Scientist: A phenylalanine sits among acidic residues on a strand of our target, an NlpE-like protein from Flavobacteriaceae.

The target sequence is MKSKNIIQIVMVAFFMLTLSSFKNIQNAKTITAVFDGAEDYGYNFIFTNDDEDERTITFQNINNDVLKSFDLNSDALIGTKMKVTYTTEILVEEDEDGFEIETEASTITKLEKVK

The starting minibinder is SLLELGEKIAEKMEEKFPDIKKITVEVGPSEPGEPDGVKFVYSPLLNELTGTIYLGGKEVKIKIEADFTPKEWEKVMAEFKKIVKEELEKYLNQ

How do they meet?

Colleague: Binder residues 38 to 42 pair with the target strand running from that residue, Phe99, to Glu104. A binder loop and helix add contacts. All structures and binding changes here come from computation, not measurement.

Scientist: The first round puts lysine in place of the binder's Glu65, which only grazes the target's Arg55. What happens?

Colleague: Predicted binding is essentially unchanged, so the starting design stays. Lys65 brings a like charge near Arg55, apparently at little cost in so peripheral a position.

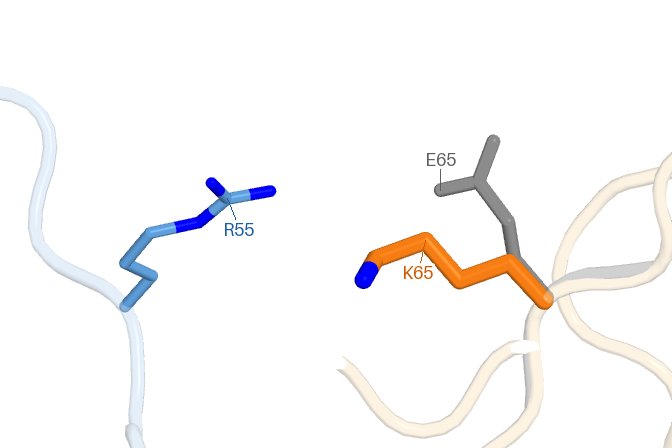
Lysine in place of Glu65 near Arg55, with the old side chain gray, the new one orange and target residues blue. Here and below, any dashes link polar atoms that lie close in one sampled model; the text goes by what most predictions agree on, which may be fewer bonds.

Scientist: What about phenylalanine in place of Leu46, a loop residue whose backbone hydrogen-bonds to the target's Arg55?

Colleague: The modelled interface improves, making this the current lead. Phe46 keeps that bond and packs against the target's Ile57, probably burying more nonpolar surface. The binder's Leu45 gains a backbone bond to Thr58, while its Asn47 loses one to Thr56.

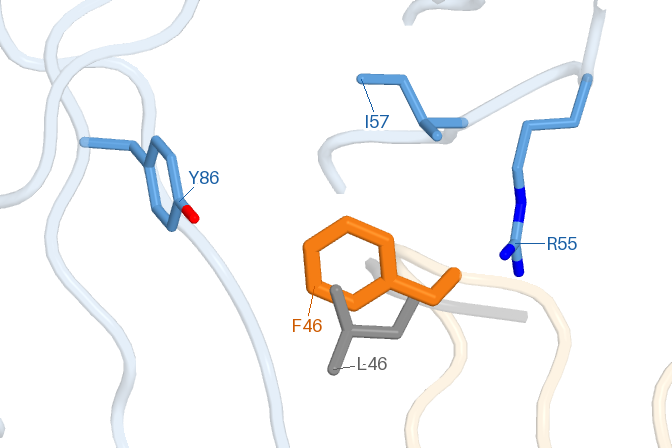
Phenylalanine in place of Leu46, with the target's Arg55, Ile57 and Tyr86.

Scientist: Next come isoleucine in place of Pro44 and tyrosine in place of Leu45. The proline touches the target's Gln60 and Glu104; the leucine touches Thr58, Phe59, Tyr86 and Ser106.

Colleague: Predicted binding is sharply reduced. Ile44 retains only Gln60. Tyr45 hydrogen-bonds to Tyr86 but loses the backbone bond to Thr58. The ring may fit poorly, though either substitution could be responsible.

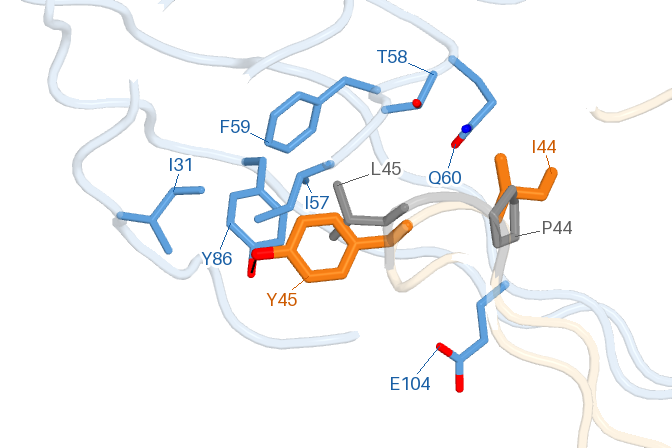
Isoleucine in place of Pro44 and tyrosine in place of Leu45, with target residues including Thr58, Gln60 and Tyr86.

Scientist: And at those same contacts, tyrosine in place of Pro44 with histidine in place of Leu45?

Colleague: The modelled interface deteriorates badly. Tyr44 makes a backbone bond to the target's Glu104 as the binder's Ser43 loses its bond there. His45 keeps the Thr58 bond and adds one to Tyr86. Both pairs put a polar ring on a largely nonpolar patch, a plausible but untested cause.

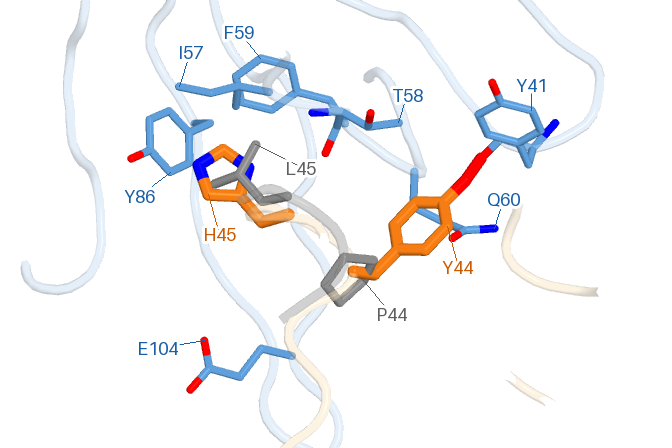
Tyrosine in place of Pro44 and histidine in place of Leu45, with target residues including Phe59, Tyr86 and Glu104.

Scientist: On the binder's helix, Lys81 forms a salt bridge with the target's Asp95 and lies against Phe99 and Ile101. How does phenylalanine fare there?

Colleague: It is expected to hurt a great deal. Phe81 touches only Ile101. Lysine offers both a hydrocarbon stem for packing and a charged tip for Asp95, and losing that combination probably matters.

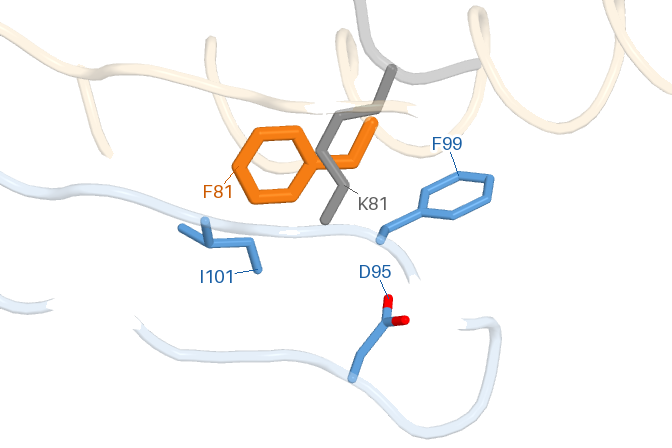
Phenylalanine in place of Lys81, with the target's Asp95, Phe99 and Ile101.

Scientist: Now take tyrosine in place of Phe40, with lysine in place of Glu65. Phe40 pairs with the target strand and rests on Phe99 and Ile101. In the current lead, Glu65 bridges to Arg55.

Colleague: Predicted binding is greatly reduced. No reliable bound arrangement emerges, so there are no contacts to interpret. Lys65 was tolerated earlier, which casts suspicion on a hydroxyl entering a nonpolar contact, but Tyr40 is not tested alone.

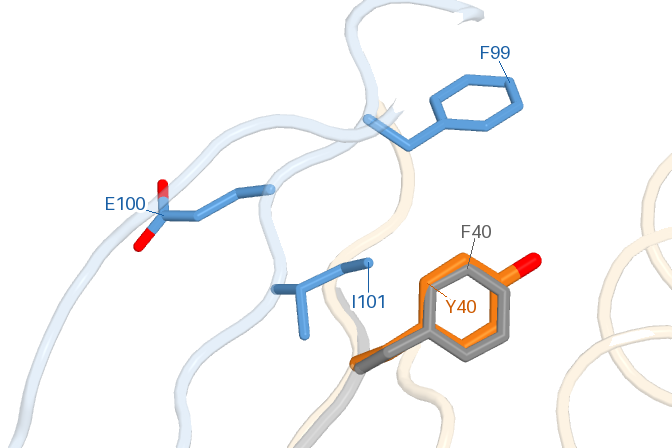
Tyrosine in place of Phe40, with the target's Phe99, Glu100 and Ile101.

Scientist: What does lysine in place of Pro44 do by itself, beside the target's Gln60 and Glu104?

Colleague: Predicted binding is improved, and this becomes the current lead. Lys44 packs on Gln60 and Thr103 and forms a backbone bond with Glu104. The binder's Ser43 loses its Glu104 bond, while Lys39 gains a salt bridge to Glu100. Proline lacks an amide hydrogen, so replacing it may extend the strand pairing. Tyr44 made that bond too, however, so lysine's flexibility and charge near an acidic strand may also count.

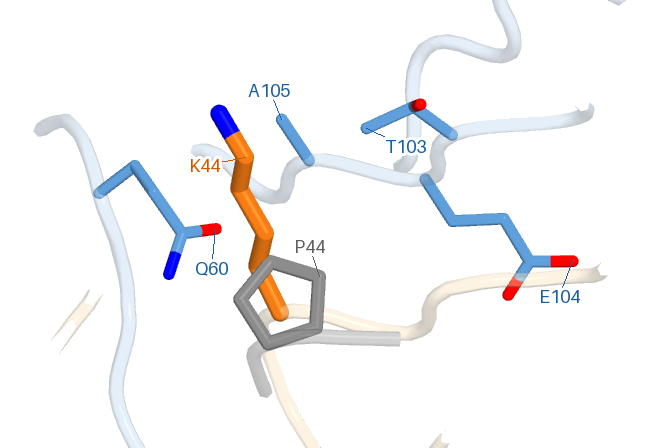
Lysine in place of Pro44, with the target's Gln60, Thr103, Glu104 and Ala105.

Scientist: The binder's Glu48 has a salt bridge with the target's Arg55. Suppose asparagine takes its place?

Colleague: Predicted binding stays about level, and the current lead stands. Asn48 makes no lasting target contact, suggesting the bridge contributes little, as is common when water competes for the charges.

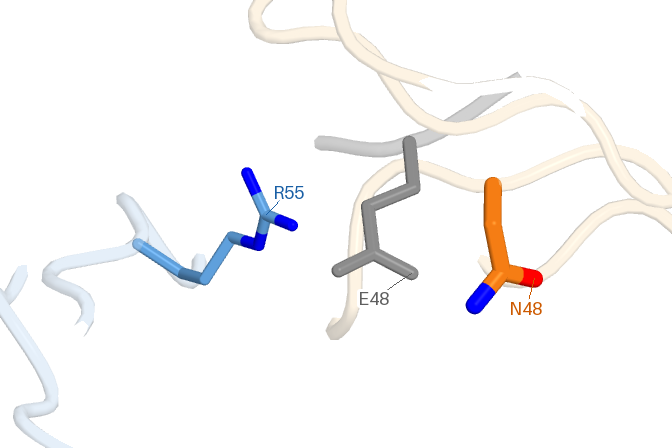
Asparagine in place of Glu48, with the target's Arg55.

Scientist: And isoleucine in place of Val41, which leans on the target's Glu102?

Colleague: The modelled interface is about as good as before, so valine stays. Ile41 makes the same contact. Both side chains suit strands, and the extra carbon seems to add nothing.

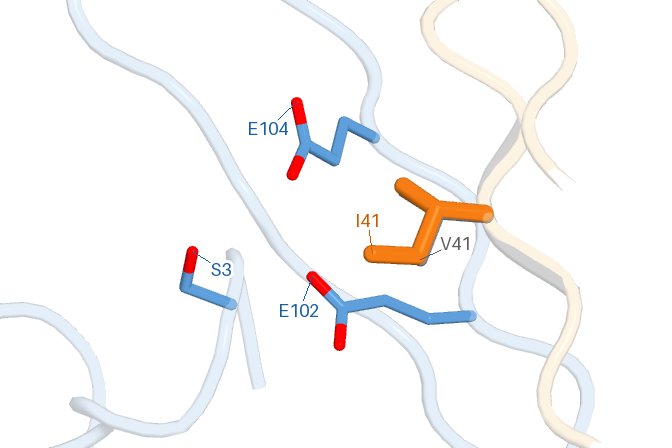
Isoleucine in place of Val41, with target residues including Glu102 and Glu104.

Scientist: Another round combines serine in place of Glu48, the partner of Arg55, with alanine in place of Pro70, which rests on the target's Tyr41.

Colleague: Together they are expected to hurt severely. Neither new residue holds a steady target contact. Since Asn48 gave up the same bridge harmlessly, losing proline is the likelier cause, though this pair cannot establish that.

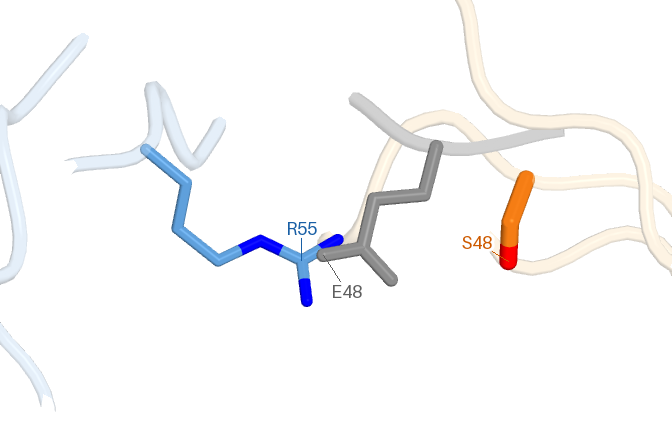
Serine in place of Glu48, with the target's Arg55.

Scientist: How about isoleucine in place of Lys81, which now contacts the target's Asp95 and Ile101?

Colleague: Predicted binding is reduced. Ile81 keeps Ile101 but loses Asp95, and the binder's Lys39 loses its bridge to Glu100. As with phenylalanine, nonpolar packing seems unable to replace the positive charge.

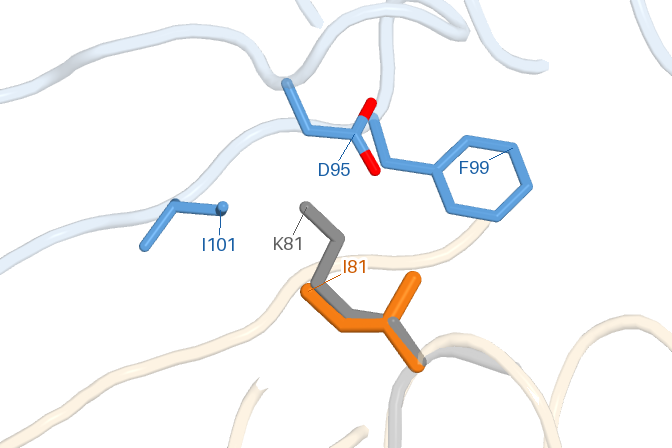
Isoleucine in place of Lys81, with the target's Asp95, Phe99 and Ile101.

Scientist: Consider proline in place of Lys44, with leucine in place of Pro70. The lysine contacts the target's Gln60, Thr103 and Glu104, and Pro70 contacts Tyr41.

Colleague: The modelled interface deteriorates markedly. Pro44 gives up the backbone bond to Glu104, undoing an earlier gain. Leu70 still touches Tyr41, so the contacts do not reveal its share of the loss.

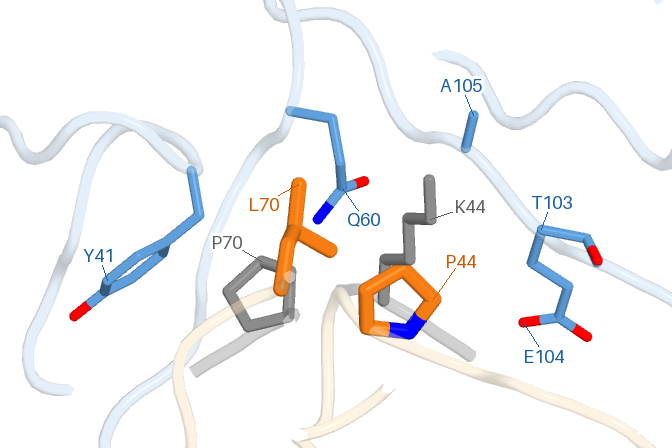
Proline in place of Lys44 and leucine in place of Pro70, with target residues including Tyr41 and Glu104.

Scientist: And methionine in place of Pro70 alone, opposite that same Tyr41?

Colleague: Predicted binding is heavily reduced. Met70 has no steady hold on the target. Proline's rigid ring probably both fits against the tyrosine and shapes the start of its helix, which could also explain the alanine and leucine results.

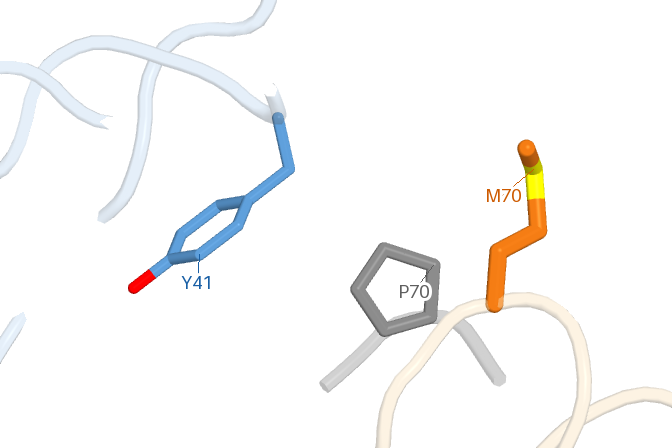
Methionine in place of Pro70, with the target's Tyr41.

Scientist: What of tryptophan in place of Phe46, with arginine in place of Lys81? Phe46 contacts the target's Arg55 and Ile57, and Lys81 contacts Asp95 and Ile101.

Colleague: The pair is expected to help and becomes the current lead. Trp46 keeps the backbone bond and spreads across the target's Phe47, Arg55 and Ile57. Arg81 bridges to both Asp95 and Glu96. Broader packing or the added bridge could account for the gain.

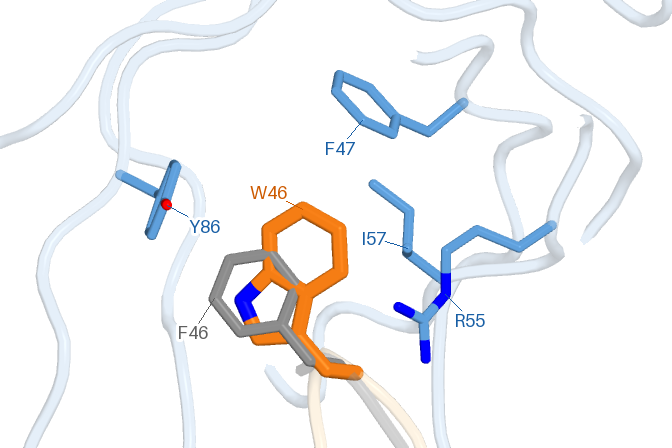
Tryptophan in place of Phe46, with the target's Phe47, Arg55, Ile57 and Tyr86.

Scientist: Then what happens with lysine in place of Arg81, currently touching those two acids and Ile101?

Colleague: Predicted binding is virtually unchanged, and arginine stays. Lys81 bridges only to Asp95 and packs on Phe99. Either positive residue seems to serve, pointing to Trp46 as the main source of the previous gain.

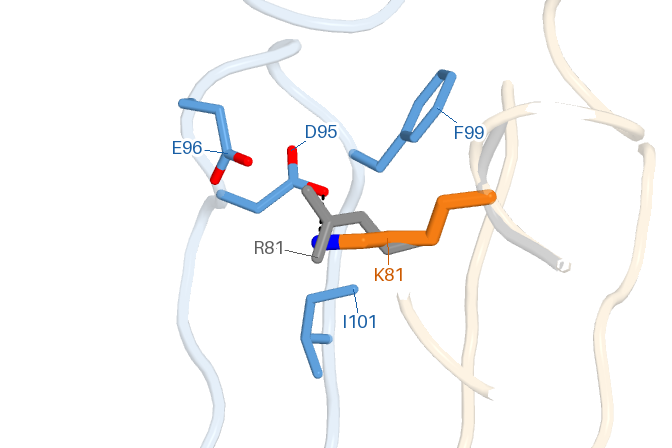
Lysine in place of Arg81, with the target's Asp95, Glu96, Phe99 and Ile101.

Scientist: And aspartate in place of Glu65, which in this design scarcely reaches the target's Arg55?

Colleague: The modelled interface holds steady, so the substitution is not kept. Asp65 forms a salt bridge with Arg55, but charge pairing there again appears to matter little.

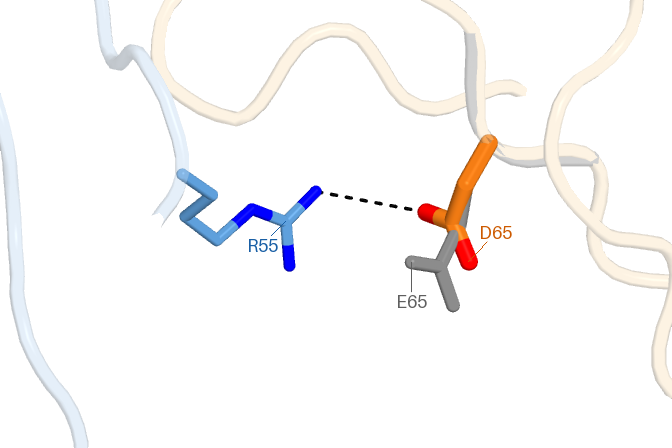
Aspartate in place of Glu65, with the target's Arg55.

Scientist: Which design comes out best overall?

Colleague: The one with Lys44, Trp46 and Arg81. Its predicted binding is greatly improved over the start, and its interface is modelled with confidence.

Its sequence is SLLELGEKIAEKMEEKFPDIKKITVEVGPSEPGEPDGVKFVYSKLWNELTGTIYLGGKEVKIKIEADFTPKEWEKVMAEFRKIVKEELEKYLNQ

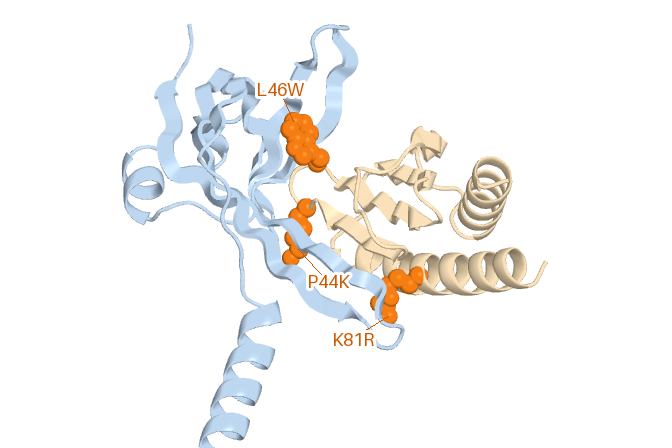
The whole final complex, with the target pale blue, the binder pale orange and side chains that differ from the start as orange spheres.

Scientist: So what does this target want from a binder?

Colleague: The predictions favor a strand paired along the target's Glu100 to Glu104, with the binder's Val38 and Phe40 against Phe99. In the binder's loop, they favor lysine over proline at 44 and a large aromatic at 46 covering the target's Phe47, Arg55 and Ile57. They also favor proline at 70 against the target's Tyr41, and lysine or arginine at 81 facing Asp95.

They argue against nonpolar residues at 81 or replacing Pro70. Polar rings at 45 and tyrosine at 40 look risky, though the evidence comes only from paired substitutions. Binder positions 41, 48 and 65 appear more forgiving, and salt bridges to the target's Arg55 offer little predicted benefit.